# Designing a minibinder for a HigA antitoxin

The target is a HigA family addiction module antitoxin from Propionibacteriaceae.

Target sequence: MTTLGATVAAPIHPGEILMEELLIPLGISQRRLSVATGLSLQEISELVHCKCRITSDLAHRLAAYFGTSDQFWFDLQDSYDLESAEAACLC

Starting binder sequence: LRLRAFFIRELRRLLRRGMSRRRRRRQVRDLLNIAAMHYRAEVARARARGASRSELRAIRRRYRRFLRDVRDHAAREGDPDVVEIFDEALAAQ

Folding the sequences together gives this model.
Amino acid sequence: MTTLGATVAAPIHPGEILMEELLIPLGISQRRLSVATGLSLQEISELVHCKCRITSDLAHRLAAYFGTSDQFWFDLQDSYDLESAEAACLC
Amino acid sequence: LRLRAFFIRELRRLLRRGMSRRRRRRQVRDLLNIAAMHYRAEVARARARGASRSELRAIRRRYRRFLRDVRDHAAREGDPDVVEIFDEALAAQ
Repeated sequence: MTTLGATVAAPIHPGEILMEELLIPLGISQRRLSVATGLSLQEISELVHCKCRITSDLAHRLAAYFGTSDQFWFDLQDSYDLESAEAACLC
Repeated sequence: LRLRAFFIRELRRLLRRGMSRRRRRRQVRDLLNIAAMHYRAEVARARARGASRSELRAIRRRYRRFLRDVRDHAAREGDPDVVEIFDEALAAQ
């Protein structure tokens, strides 16, 4: 197993942040989030499985529900993109 | 505990990005809003299970310690804006 654990942490997708830092610790099911935000369960599932990007619609709806700015979500995506590019450049 | 690692990672990223001071301060406040949400949820769950006053005080002490730890980390990194924002949060708590 090749590990990068002794270096900079692996890139963290916004969906992982949503799942690990918000939904799980706050006890919010994906179904509850879907009802509250109007996002479909499929859209939420794709996000928490890191299968999609933060769009404007996702950012606005998540910001409204969690009480952050929409820029918080855009910045998480930007950080993921930047760190993913940096990781690809490391051999 | 886990929230602390997340906050330190995100604060470090904000310092590295060359973000405007205004945008960086907004992101720091967004992180504080998330921390407050975790604290309120913990208090609500504790009250729902009949937590004693002692248990509720322990939850508050842990939250204040978390805020101080992040603030102290930001101070060591030389970010006076983050220190100011977290000091404000500690004063309000």

Every structure and binding effect described here is predicted by computation, and none has been measured.

## The binder's first two helices

What do R9T in helix 1 and R23Y in helix 2 do to the starting binder? They give a predicted loss, so the starting design remains the baseline, the design each variant is built from and compared with. Binder Arg9 rests against target Ile12, and binder Arg23 forms a salt bridge with target Asp75. Neither replacement keeps a steady contact, so either could be responsible.

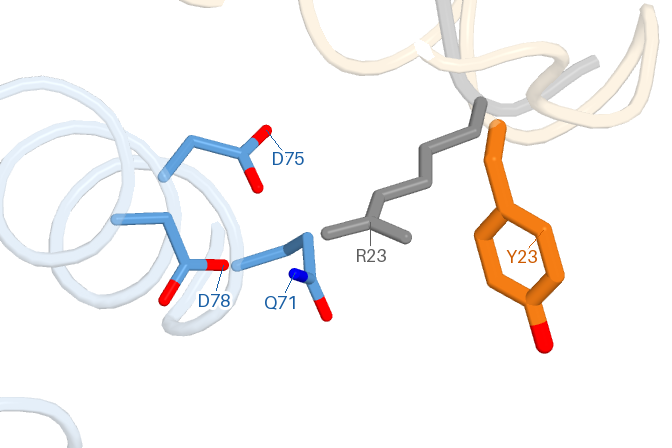
R23Y beside target Gln71, Asp75 and Asp78, with the old side chain gray, the new one orange and target residues blue. Throughout, dashed lines are the polar contacts of just the one model drawn; a bond that most other predictions lack is treated as absent in the text.

What about adding a hydroxyl in helix 1 with F6Y? This is predicted to be harmful. Binder Phe6 lies against target Ile17 and Glu21, whereas tyrosine keeps only Ile17, and helix 2 loses contacts with target Phe66 and Leu26. A polar tip may be a poor match for this partly hydrophobic surface.

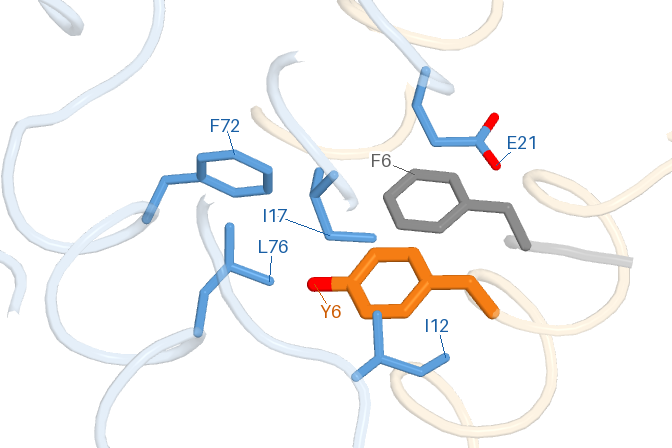
F6Y among target Ile12, Ile17, Glu21, Phe72 and Leu76.

How do E10Y, R23H and M37L fare together? They bring a predicted gain, and all three enter the baseline. In helix 1, Glu10 only grazes target Leu76, while Tyr10 lays its ring against target Phe72 and Leu76, a plausible improvement on a hydrophobic patch. In helix 2, His23 replaces the salt bridge to target Asp75 with a hydrogen bond, and Leu37 keeps methionine's contacts with target Leu26 and Phe66. This variant alone cannot divide the credit.

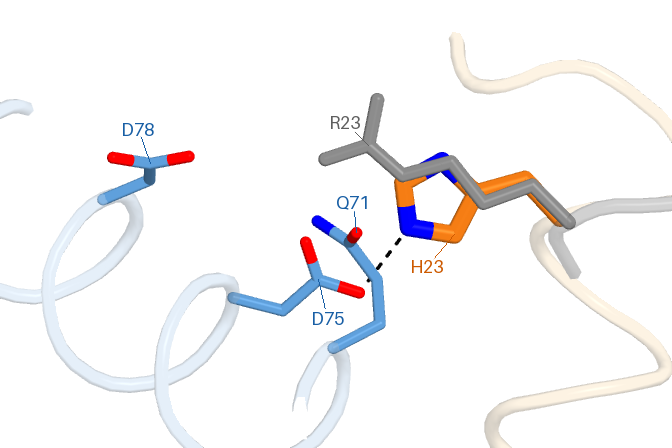
R23H near target Gln71, Asp75 and Asp78.

## Around target Leu26, Phe72 and Asp75

Does A41R, farther along helix 2, make a difference? It is predicted to be harmless but no better, and is not kept. Binder Ala41 hardly reaches target Leu26; arginine leans on it and hydrogen-bonds to its backbone. However, it also brings a positive charge close to target Arg32, and that repulsion may cancel the benefit.

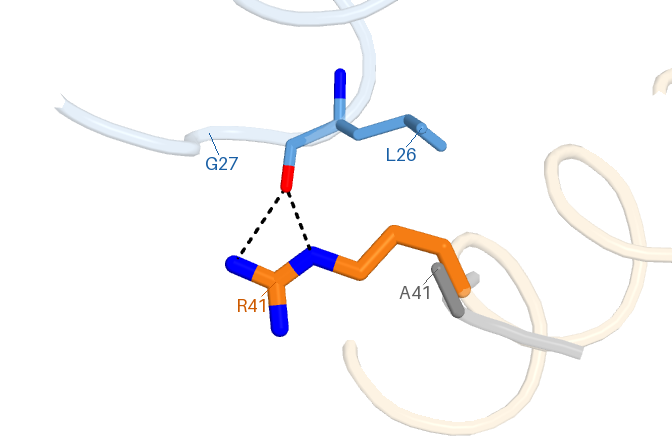
A41R beside target Leu26 and Gly27.

What follows from Q27K and A41W, both in helix 2? The result is a large predicted loss. Binder Gln27 touches target Phe72 and hydrogen-bonds to Asp75. Lysine merely rests against Asp75, despite its complementary charge, and binder His23 loses its own bond to that residue. Binder Trp41 reaches target Leu26 and Ile28. The broken hydrogen bonds are a likely cause, though tryptophan's bulk cannot be excluded.

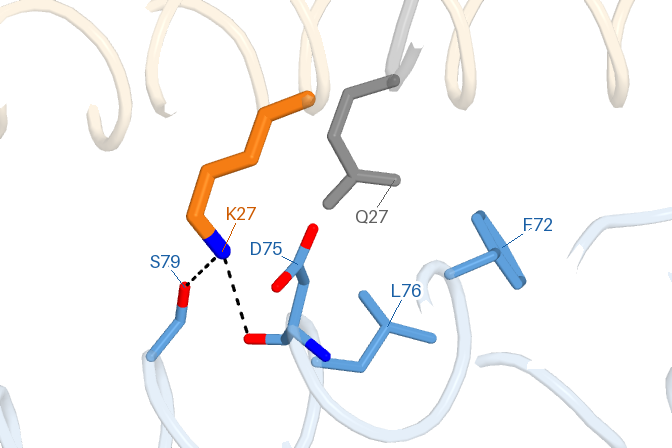
Q27K with target Phe72, Asp75, Leu76 and Ser79.

How does the binder respond to R17A and L37M? The pair is predicted to be harmful. From its loop, binder Arg17 hydrogen-bonds to target Ser79 and the backbone of Asp75, which alanine cannot do. Binder Met37 meets the same target residues as leucine, Leu26 and Phe66. The lost bonds offer one explanation, but methionine may contribute too.

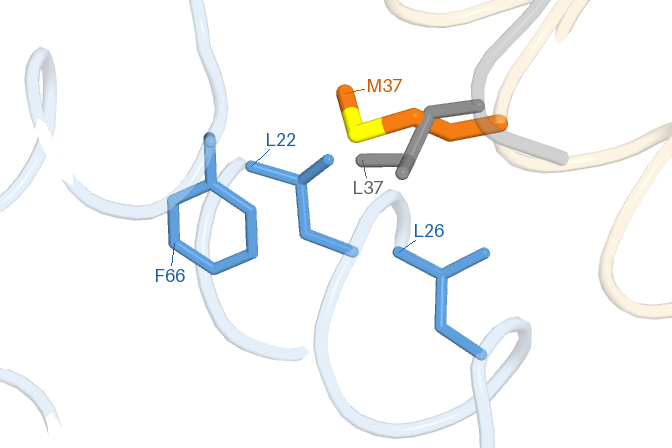
L37M near target Leu22, Leu26 and Phe66.

What happens with three smaller side chains, Y10H, R26Q and I34V? The prediction is essentially unchanged, and the baseline stays. Binder His10 gives up most of tyrosine's contact with target Phe72 and Leu76, while binder Gln26 still meets target Ser69. In helix 2, Val34 only skims target Leu22, Thr68 and Phe72, where isoleucine sits snugly. The contacts do not explain why this looser fit is tolerated.

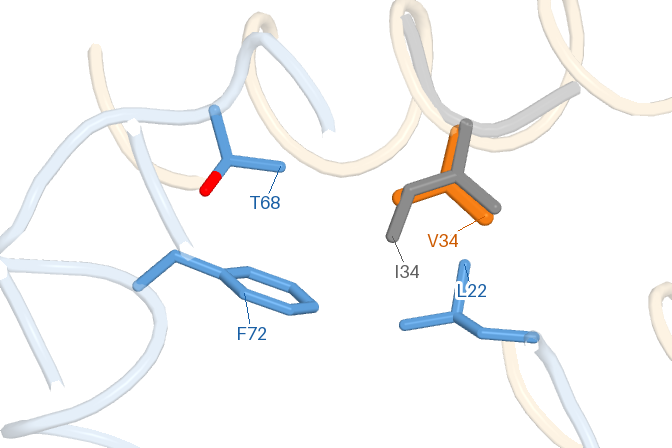
I34V facing target Leu22, Thr68 and Phe72.

What is the effect of the charge-preserving changes D30E and E88D? They are predicted to be very harmful. Binder Asp30 nestles against target Thr68, Ser69 and Phe72, hydrogen-bonding to both the side chain and backbone of Ser69. Glutamate, one carbon longer, loses the backbone bond and the Thr68 contact, and binder Tyr10 and Ile34 also lose some packing. Since position 88 in helix 4 has no steady target contact, the likelier cause is a close fit that depends on aspartate's length.

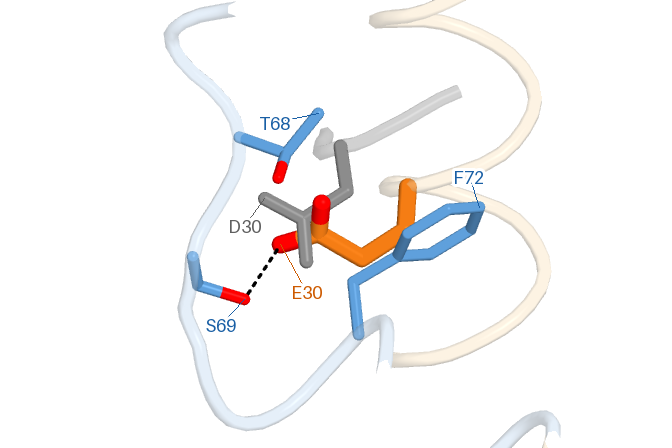
D30E beside target Thr68, Ser69 and Phe72.

Where do L3A and R17I lead? They lead to a predicted loss. Position 3 in helix 1 only brushes target Glu21 with either residue. Binder Ile17 cannot supply arginine's hydrogen bonds to target Asp75 and Ser79, and binder Leu37 loses touch with target Phe66. Both variants lacking Arg17 fall behind, suggesting that a long hydrogen-bond donor suits this loop, although neither isolates it.

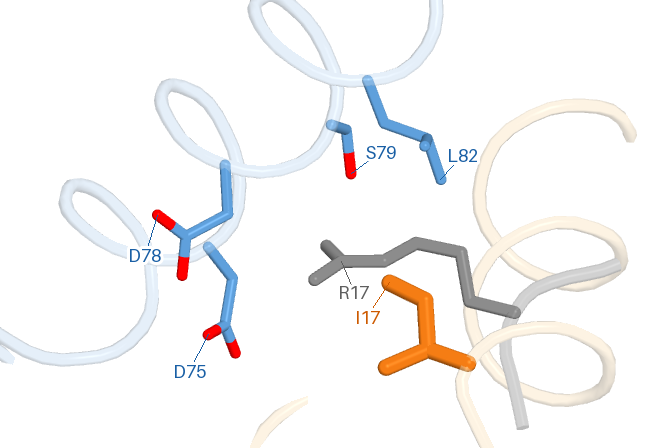
R17I near target Asp75, Asp78, Ser79 and Leu82.

How do Q27E, L37R and D81E work out? Together they cause a large predicted loss. Binder Glu27 loses glutamine's hydrogen bond to target Asp75 and puts like charges side by side. Binder Arg37 retains contact with target Leu26 and Phe66 and adds bonds to the backbones of Tyr65 and Phe66, but carries a charge into a hydrophobic patch. Either could be costly; position 81 in helix 4 makes no lasting target contact.

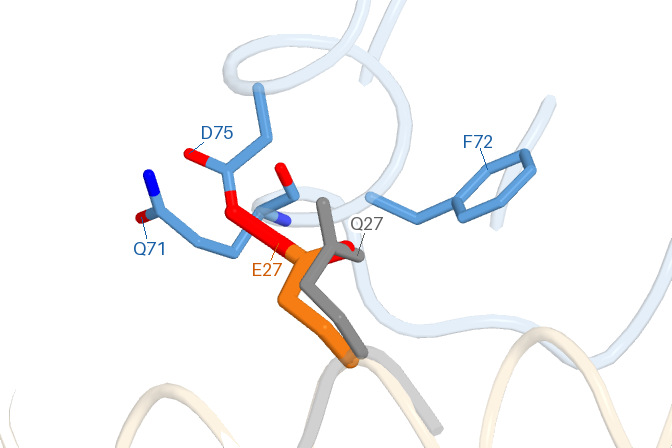
Q27E with target Gln71, Phe72 and Asp75.

## Helix 1, outlying positions and the surface from target Glu21 to Leu26

What does F6Y do alongside R16I and R26K? This combination is predicted to be harmful. Binder Tyr6 keeps target Ile17 and Glu21 and adds Ile12, but binder Arg9 loses Ile12 and binder Arg2 loses its bonds to target Glu20. Binder position 16 has no steady contact, and position 26 shifts from target Ser69 to Gln71. The outcome agrees with F6Y alone, without proving it the cause here.

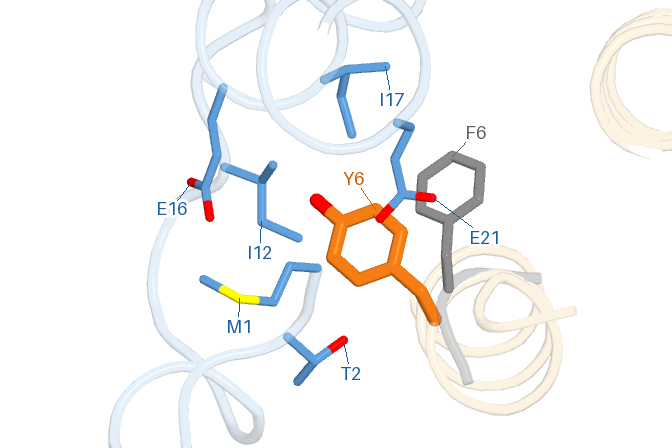
F6Y among target Met1, Thr2, Ile12, Glu16, Ile17 and Glu21.

Does shortening an acidic side chain in helix 2 with E42D matter? It is predicted to be helpful, and joins the baseline. Neither residue makes a steady target contact, and the only contact difference is that binder Arg2 loses a bond to the backbone of target Glu20. The contacts leave this gain unexplained.

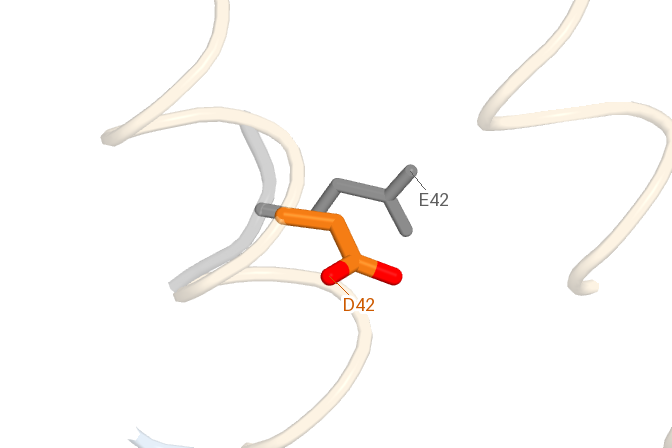
E42D, with no target residue near enough to be drawn.

What comes of L3M in helix 1? It produces a predicted loss. Both side chains just graze target Glu21. Farther away, binder Leu37 loses contact with target Phe66, so the effect may be indirect.

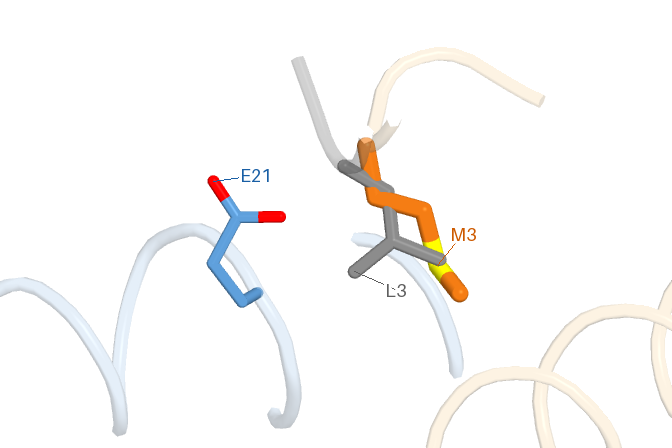
L3M beside target Glu21.

How does L37M fare on its own? Restoring methionine is predicted to be harmful. Both residues sit against target Leu26 and Phe66, so the contacts do not distinguish them; perhaps branched, less flexible leucine settles there at a lower cost. This variant isolates the preference for leucine and suggests that M37L contributes to the earlier predicted gain.

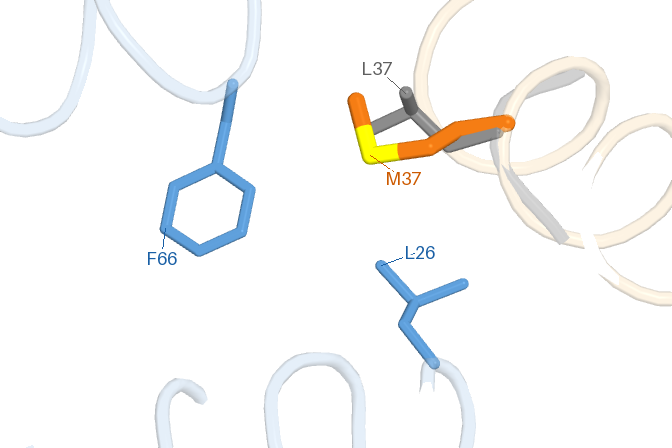
L37M facing target Leu26 and Phe66.

What if L3F, L31M and R45L are combined? The outcome is a predicted loss. In helix 2, Arg45 hydrogen-bonds to the backbone of target Pro25, which leucine's side chain cannot do. Binder Phe3 has no steady contact, and binder position 31 stays at the edge of target Phe72. Binder Arg9 also loses bonds to target Ala10 and Glu83, leaving several possible causes.

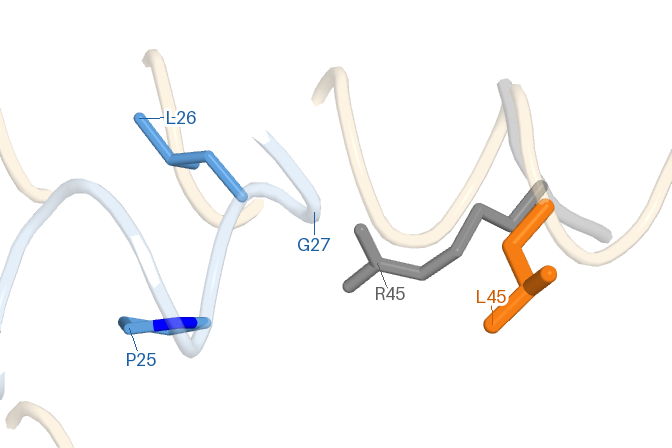
R45L near target Pro25, Leu26 and Gly27.

What happens when H23Q and H38Y replace two histidines in helix 2? The exchange is predicted to be harmful. Binder Gln23 loses histidine's contact with target Gln71 and its hydrogen bond to Asp75. Binder Tyr38 keeps the backbone bond to target Glu21 and adds one to its side chain, but leaves Leu26. Binder Arg17 also loses salt bridges to target Asp75 and Asp78. The added bond apparently cannot offset these losses.

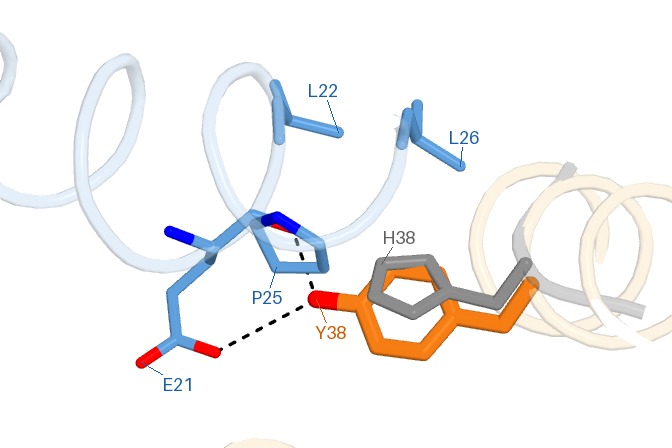
H38Y with target Glu21, Leu22, Pro25 and Leu26.

How about R2V, in the binder's opening loop? A predicted loss follows. Both residues make only glancing contact with target Glu21. Elsewhere, binder Arg17 loses its salt bridges and binder His38 parts from target Leu26, hinting at an indirect effect on how the binder sits.

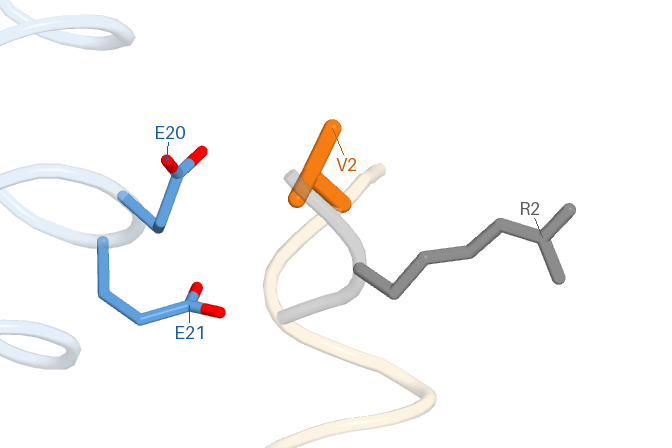
R2V beside target Glu20 and Glu21.

## The target backbone from Phe66 to Ser69

What do R26T and N33Q do in helix 2? They yield a predicted gain, and both are carried forward. Binder position 26 only brushes target Ser69 before and after. Binder Asn33 hydrogen-bonds to the backbone of target Gly67, whereas the longer Gln33 bonds to that of Phe66 and lies along Gly67 and Thr68. Its extra reach is a plausible explanation, though the two changes are not tested separately.

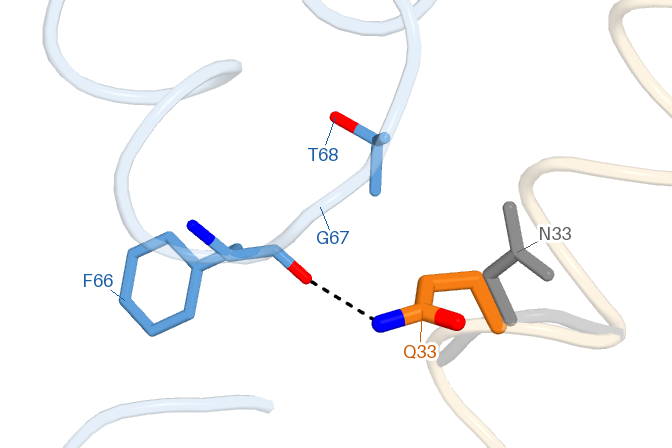
N33Q alongside target Phe66, Gly67 and Thr68.

How does a glutamine one turn along, L37Q, compare? It is predicted to be harmful. Binder Gln37 keeps target Leu26 but trades leucine's packing against Phe66 for a bond to its backbone. Binder Gln33 loses its own bond there, along with its contact with target Gly67. The two glutamines may compete for one partner while hydrophobic contact is sacrificed.

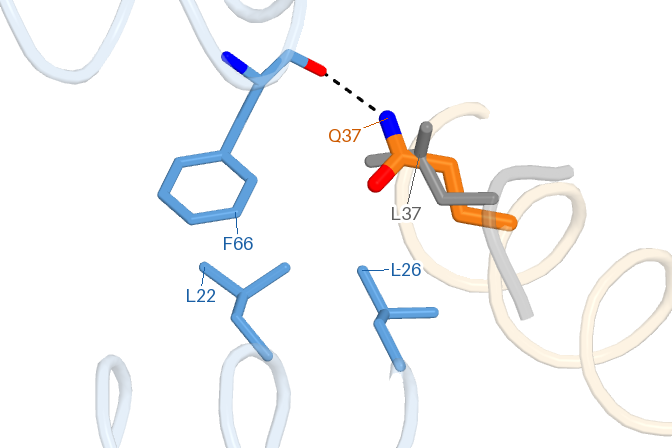
L37Q near target Leu22, Leu26 and Phe66.

## The whole interface

The best design carries E10Y, R23H, R26T, N33Q, M37L and E42D. It shows a large predicted gain over the start, and its interface is modelled with confidence.

Final binder sequence: LRLRAFFIRYLRRLLRRGMSRRHRRTQVRDLLQIAALHYRADVARARARGASRSELRAIRRRYRRFLRDVRDHAAREGDPDVVEIFDEALAAQ

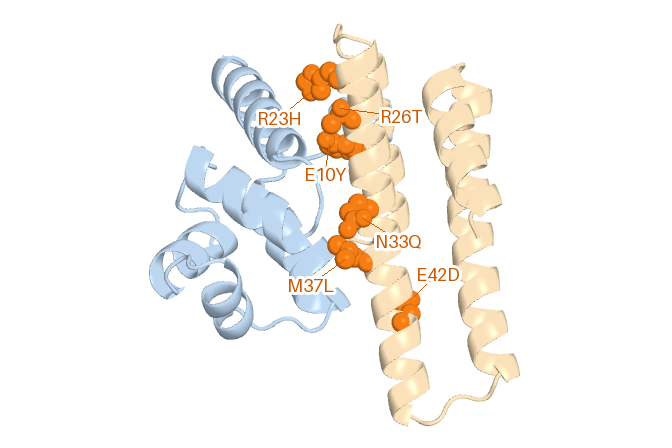
The final complex, with the target pale blue, the binder pale orange and side chains that differ from the start as orange spheres.

The predictions favor a binder whose helix 2 combines hydrophobic packing with well-placed hydrogen bonds. Leucine at 37, against target Leu26 and Phe66, outperforms methionine and glutamine. Binder Ile34 covers target Leu22 and Phe72, though valine is tolerated in one combination. Helix 1 adds Phe6 against target Ile17, Glu21 and Phe72, preferred over tyrosine, and Tyr10 against target Leu76.

The polar preferences rest on combined changes and are less certain. They point to a short aspartate at 30 for target Ser69, glutamine at 33 for the backbone of target Phe66, and the hydrogen-bond donors His23 and Gln27 for target Asp75. Binder Arg17, His38 and Arg45 appear worth keeping for their bonds to target Ser79 and the backbones of Glu21 and Pro25, respectively.

The largest predicted losses come with variants that lengthen binder Asp30 or put either charge at position 27, so these are best avoided. Extra contacts do not ensure a predicted gain, especially beside a like charge or at a neighbor's expense. Outlying positions deserve care too: the predictions favor binder Arg2, Leu3 and Asp42, although none holds a firm target contact in the final design.